Mutating a minibinder against a cysteine-rich VLP domain-containing protein

The target is a cysteine-rich VLP domain-containing protein from a marine sediment metagenome.

Target sequence: MTKLDRCWKNCLRMWKWVSEKWEESFAAIPASERGVIVSALKAQWLRDHRFTKALDEDCFFCQYVGANECSMCPAALIDPSFHCADHDHYCWCWEPKAFYRKLLRLDAKRTGKKKP

Starting binder sequence: QDIFSRLLSSGESEEQIDRFFRFATELLDSVLEDAEENGSSLLSRREIEAARAFRENLKTIKARWEALKAQQ

Every structure and every effect on binding here comes from computational prediction, and none is measured.

Will Phe54→Lys, in the binder's third helix, let it engage the target more strongly? Result: No, far less strongly, by prediction. Phe54 rests against the target's Val36 and Ile37, and with lysine the binder cannot be placed with confidence. A charged side chain is probably a poor cover for these hydrophobic residues. The starting design remains our baseline, the best design so far, on which each step is made.

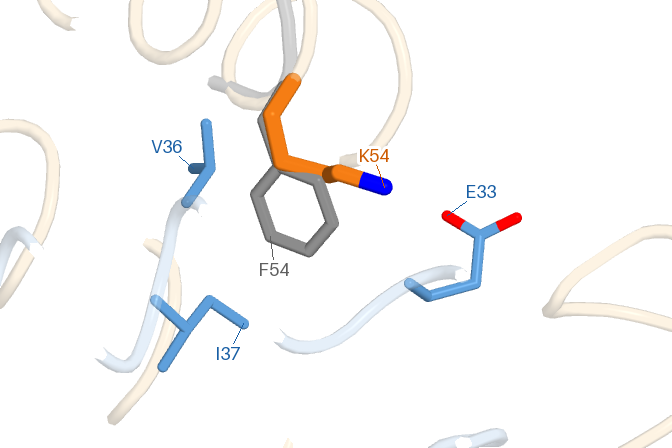
Phe54→Lys, with the old side chain in gray, the new one in orange, and target Glu33, Val36 and Ile37 in blue. Each close-up shows one of several predicted models, with close polar atoms joined by dashes; the description keeps to bonds found in a majority of the models.

Is the Leu42→Asp variant a weaker or stronger partner for the target? Result: Much weaker, it appears from the prediction. From the loop between the binder's second and third helices, Leu42 nestles against target Ala43, Leu46, Arg47 and Lys53. Aspartate leaves no reliable binding arrangement, plausibly because burying a carboxylate is costly even with positive residues nearby.

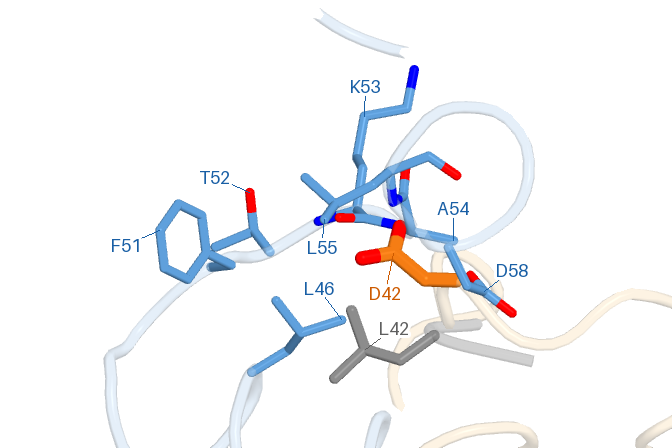
Leu42→Asp, overlaid on the earlier pose, near target Leu46, Phe51 and Lys53.

How does Leu27→Phe, in the second helix, stack up against the baseline on binding? Result: Far behind it, as modelled. Leu27 fits against target Ala40, Leu41 and Gln44, whereas the variant has no well-defined position on the target. Both side chains are hydrophobic, so the likely difficulty is the size or shape of the ring.

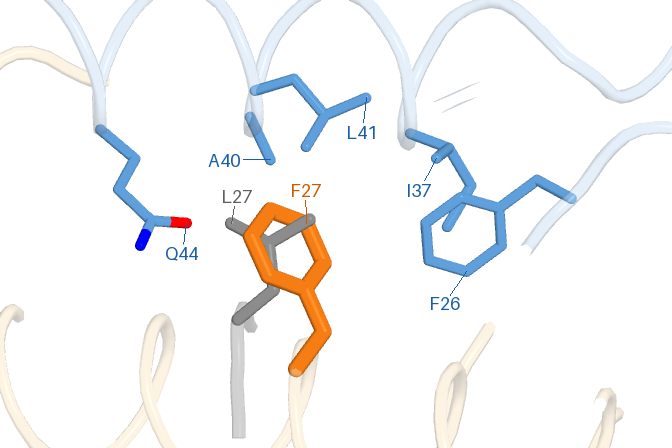
Leu27→Phe beside target Ala40, Leu41 and Gln44.

Will Arg6→Lys, in the first helix, let the binder engage the target more strongly? Result: No, about as strongly, by prediction. Either side chain lies against target Pro30, and both are long and positive, which may be why so little changes. The baseline keeps arginine.

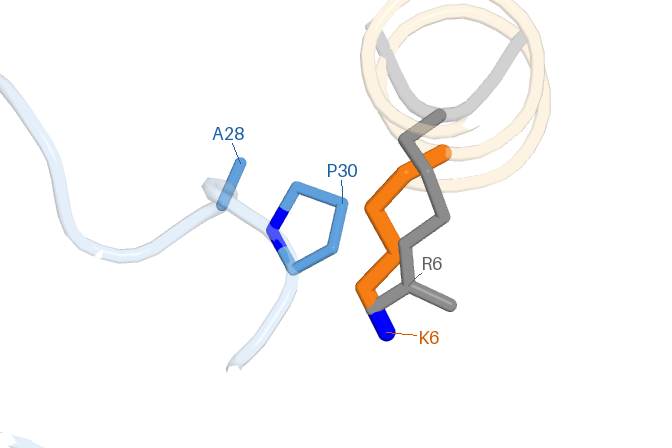
Arg6→Lys beside target Ala28 and Pro30.

Is the Leu27→Tyr variant a weaker or stronger partner? Result: Much weaker, as computed. Leucine's fit against target Ala40, Leu41 and Gln44 again gives way to an uncertain placement. Two aromatic residues now fare alike, which suggests that the ring is the obstacle, with or without a hydroxyl.

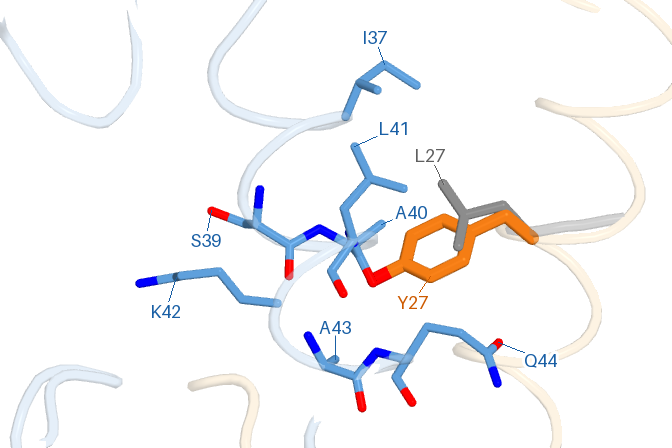
Leu27→Tyr, overlaid on the earlier pose, near target Ala40, Leu41 and Gln44.

How does the loop mutation Ser41→Lys compare with the baseline? Result: Ahead of it on predicted binding. Ser41 only grazes target Ala54, while Lys41 makes a hydrogen bond with it, backbone to backbone. Next door, binder Leu42 gains a contact with target Thr52. Because the new bond does not use the lysine side chain, the benefit may come from how the loop settles. Lys41 joins the baseline.

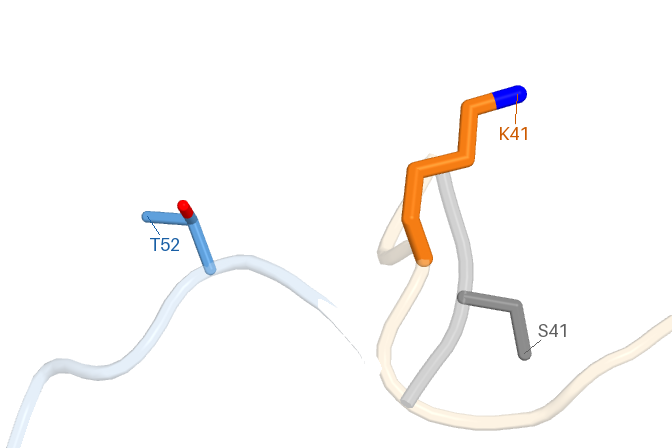
Ser41→Lys beside target Thr52.

Will Phe54→Asp give this binder a stronger hold on the target? Result: No, a far weaker one is predicted. In the baseline, Phe54 covers target Glu33, Val36 and Ile37, and with aspartate no dependable complex emerges. Both signs of charge have now done badly here, so losing the large hydrophobic ring is the simplest shared explanation.

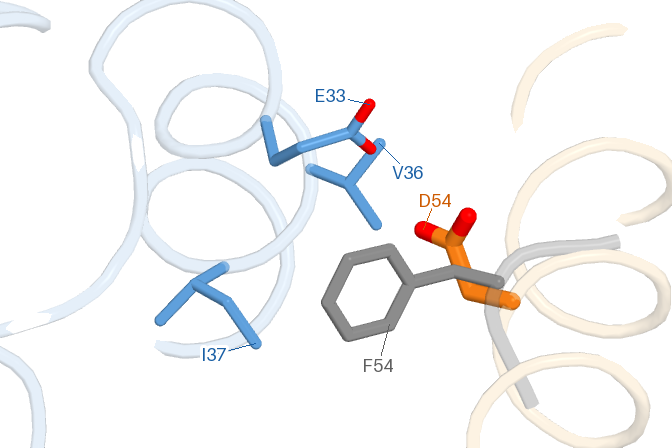
Phe54→Asp, overlaid on the earlier pose, near target Glu33, Val36 and Ile37.

Does Ile3→Asn, in the first helix, make a weaker or stronger partner? Result: Apparently neither, as modelled. Ile3 touches target Glu33, while asparagine touches target Pro30 instead, and binder Phe54 picks up target Ile29. This end of the helix seems able to trade contacts at little cost. Ile3 stays.

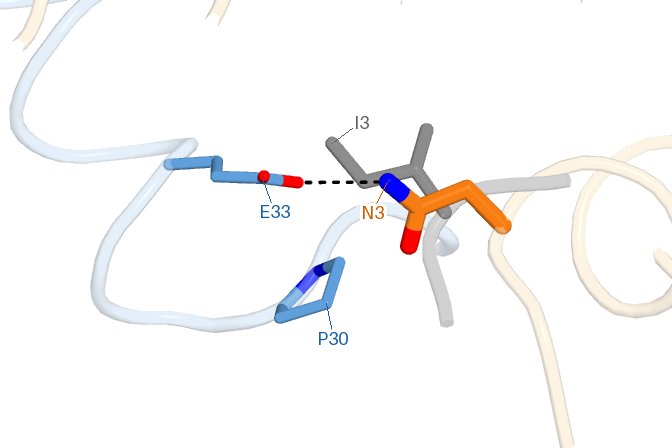
Ile3→Asn beside target Pro30 and Glu33.

How does Ala35→Val, in the second helix, stack up against the baseline? Result: Ahead of it on computed binding. Neither residue has a lasting contact with the target, and the changes appear elsewhere. Binder Arg6 and Leu7 now meet target Ala28, and binder Glu12 meets target Ser25. Meanwhile binder Ile3 leaves target Glu33, and binder Phe23 leaves target Ser25. Valine may shift how the helices sit, though the contacts do not establish a cause. Val35 is carried forward.

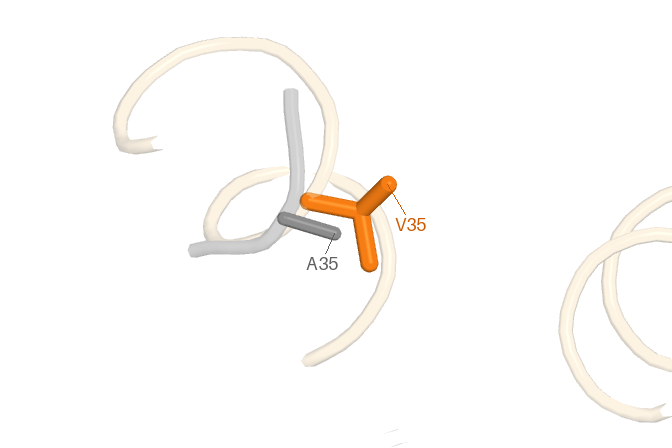
Ala35→Val, with no target residue close enough to draw.

Will Glu47→Lys, in the third helix, let the binder engage the target more strongly? Result: Yes, more strongly, by prediction. Glu47 hydrogen-bonds to target Ser39 but holds its negative charge near target Asp58. Lysine keeps the hydrogen bond and forms a salt bridge with Asp58. Elsewhere, binder Phe23 gains target Leu41 and binder Phe54 loses target Ile29. Turning repulsion into attraction is the likely source of the gain, and Lys47 enters the baseline.

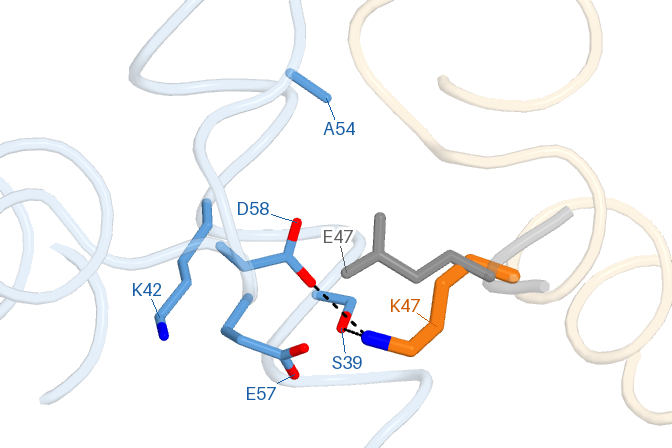
Glu47→Lys beside target Ser39, Glu57 and Asp58.

Is the Gln72→Arg variant a weaker or stronger partner? Result: Apparently neither, in the prediction. This is the binder's C-terminal residue, and neither side chain stays in touch with the target, so the added charge presumably has nothing to pair with. The mutation is not kept.

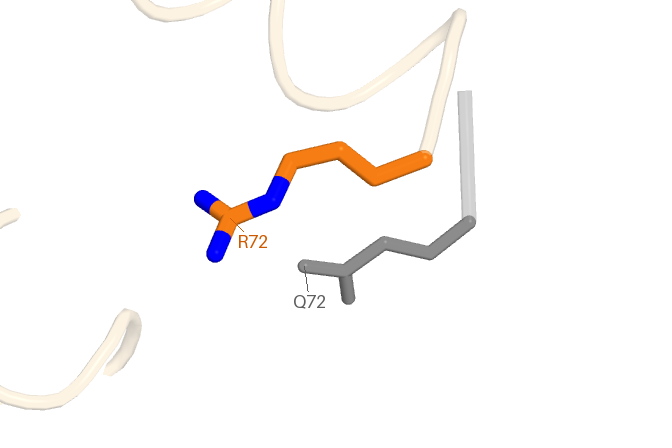
Gln72→Arg, with no target residue close enough to draw.

How does Phe23→Ile, in the second helix, measure up to the baseline? Result: Behind it on modelled binding. The ring spans target Lys21, Phe26 and Leu41, while isoleucine reaches target Ser25 and Phe26. Among the surrounding shifts, binder Arg19 swaps its salt bridge with target Glu23 for a hydrogen bond to the backbone of target Glu24, and binder Leu27 trades target Ile37 for Phe26. The smaller side chain probably cannot fill the space as the ring does.

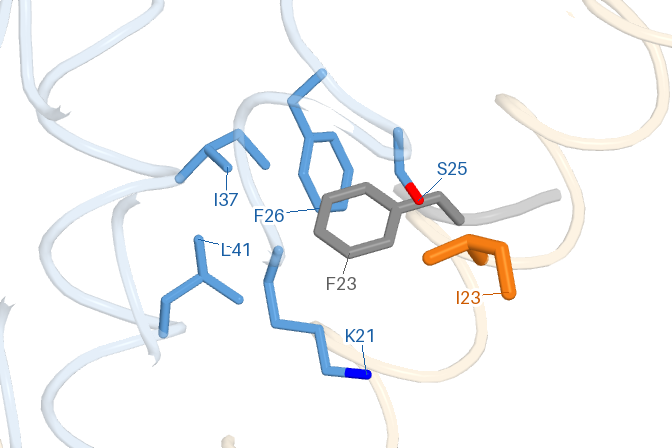
Phe23→Ile beside target Lys21, Ser25, Phe26 and Leu41.

Will Arg6→Lys, made on the present baseline, strengthen engagement? Result: No, predicted binding is about the same. Arg6 now lies against target Ala28 and Pro30 and hydrogen-bonds to the Ala28 backbone, but it also sits near the positive target Arg34. Lysine keeps the packing and drops both the bond and the close approach of like charges, effects that may cancel. Arg6 stays.

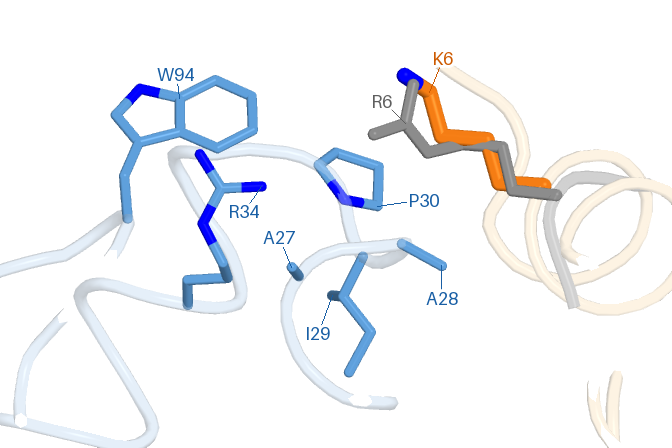
Arg6→Lys beside target Ala28, Pro30 and Arg34.

Is the Phe23→Glu variant a weaker or stronger partner? Result: Weaker, the prediction suggests. The glutamate makes a salt bridge with target Lys21 and a hydrogen bond to target Ser25, and it still touches target Phe26. However, it misses target Leu41, and binder Arg19 loses its salt bridge while binder Glu12 parts from target Ser25. Isoleucine shares these losses, so new polar bonds seem unable to replace what the ring provides.

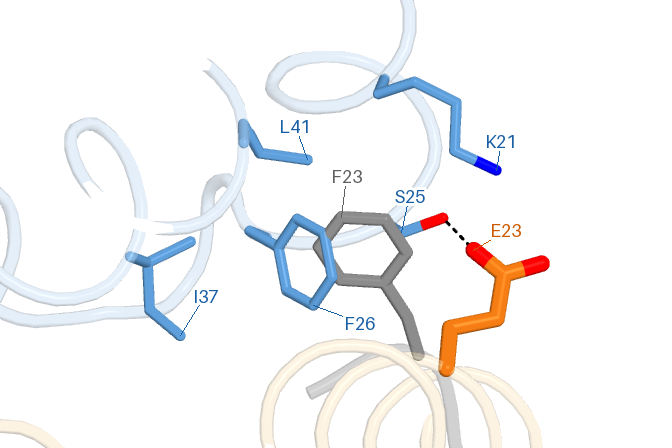
Phe23→Glu beside target Lys21, Ser25, Phe26 and Leu41.

How does Arg6→Gln stack up against the baseline? Result: Roughly level on computed binding. Glutamine keeps the contact with target Pro30, gives up those with target Ala28, and removes a positive charge near target Arg34. Binder Leu7 also gains target Ile29. Position 6 does not appear to need a charge, and the baseline is unchanged.

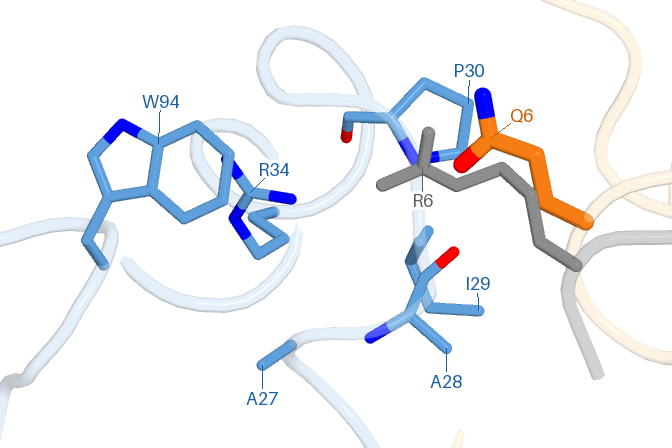
Arg6→Gln beside target Ala28, Pro30 and Arg34.

Will Lys47→His let the binder engage the target more strongly? Result: No, far less strongly, as modelled. Histidine touches target Ser39 but makes neither lysine's hydrogen bond to it nor the salt bridge with target Asp58. Farther away, binder Arg6, Glu12 and Arg19 also lose contacts. Being shorter and mostly uncharged, histidine is probably a poor partner for Asp58.

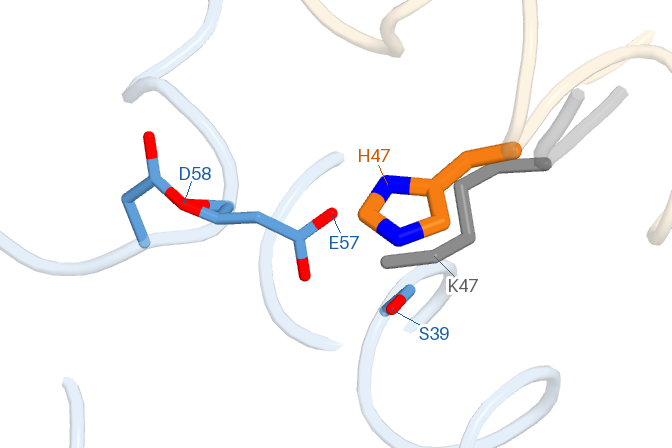
Lys47→His beside target Ser39, Glu57 and Asp58.

Is the Leu42→Ile variant a weaker or stronger partner? Result: Apparently neither, by prediction. Isoleucine keeps the loop against target Ala43, Leu46, Arg47, Phe51 and Thr52, though it loses Lys53. Taken with the aspartate step, this suggests that hydrophobic character matters more here than branching. Binder Lys47 also loses its hydrogen bond to target Ser39, hinting that this bond is dispensable. Leu42 stays.

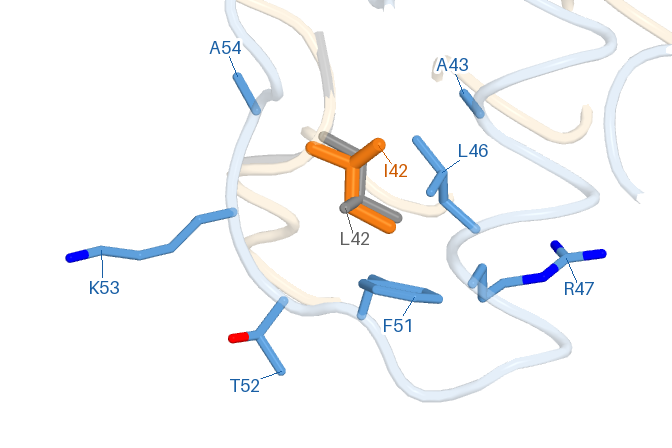
Leu42→Ile beside target Ala43, Leu46, Arg47 and Phe51.

How does Arg19→Met, in the second helix, compare with the baseline? Result: Far behind it on predicted binding. Arg19 forms a salt bridge with target Glu23, while methionine finds no stable contact. Binder Ser30 gains a backbone hydrogen bond with target Arg47, but binder Glu12 parts from target Ser25 and binder Leu27 from target Ile37. Methionine is long but neutral, so the charge pair probably helps hold this side of the interface in place.

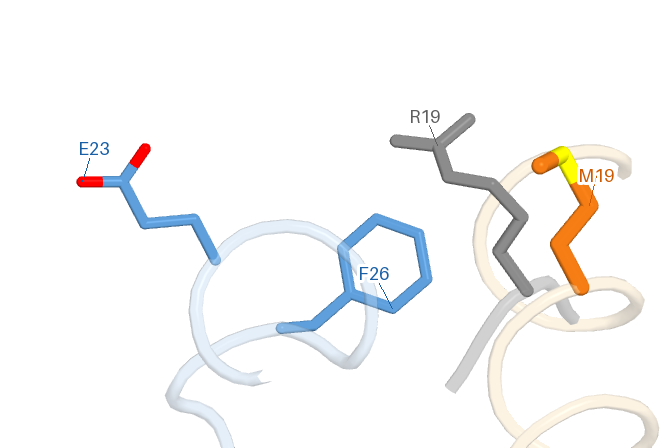
Arg19→Met beside target Glu23 and Phe26.

The best design overall carries Ser41→Lys, Ala35→Val and Glu47→Lys. It is predicted to bind far better than the starting design, and its interface is modelled with confidence.

Final binder sequence: QDIFSRLLSSGESEEQIDRFFRFATELLDSVLEDVEENGSKLLSRRKIEAARAFRENLKTIKARWEALKAQQ

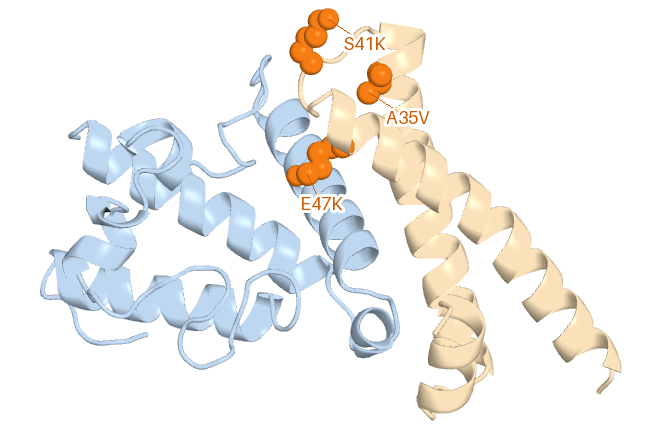
The whole final complex, with the target in pale blue, the binder in pale orange, and binder Val35, Lys41 and Lys47 as orange spheres.

What, then, does this target want from a binder? The predictions favor hydrophobic side chains of a suitable shape at four binder positions. Phenylalanine suits position 54, over target Val36 and Ile37, and position 23, against target Lys21, Phe26 and Leu41. Leucine suits position 27, beside target Ala40, Leu41 and Gln44. Either leucine or isoleucine serves at 42, against target Ala43, Leu46 and Phe51.

They also favor positive residues facing the target's acids: binder Arg19 opposite target Glu23, and binder Lys47 opposite target Asp58. Binder Lys41, with its backbone bond to target Ala54, is favored too, as is binder Val35, whose effect seems indirect. Binder positions 3, 6 and 72 tolerate the mutations tried.

The predictions argue against a charge at binder position 54, aspartate at 42, an aromatic ring at 27, replacing the ring at 23 with isoleucine or glutamate, and giving up the positive charge at 19 or 47.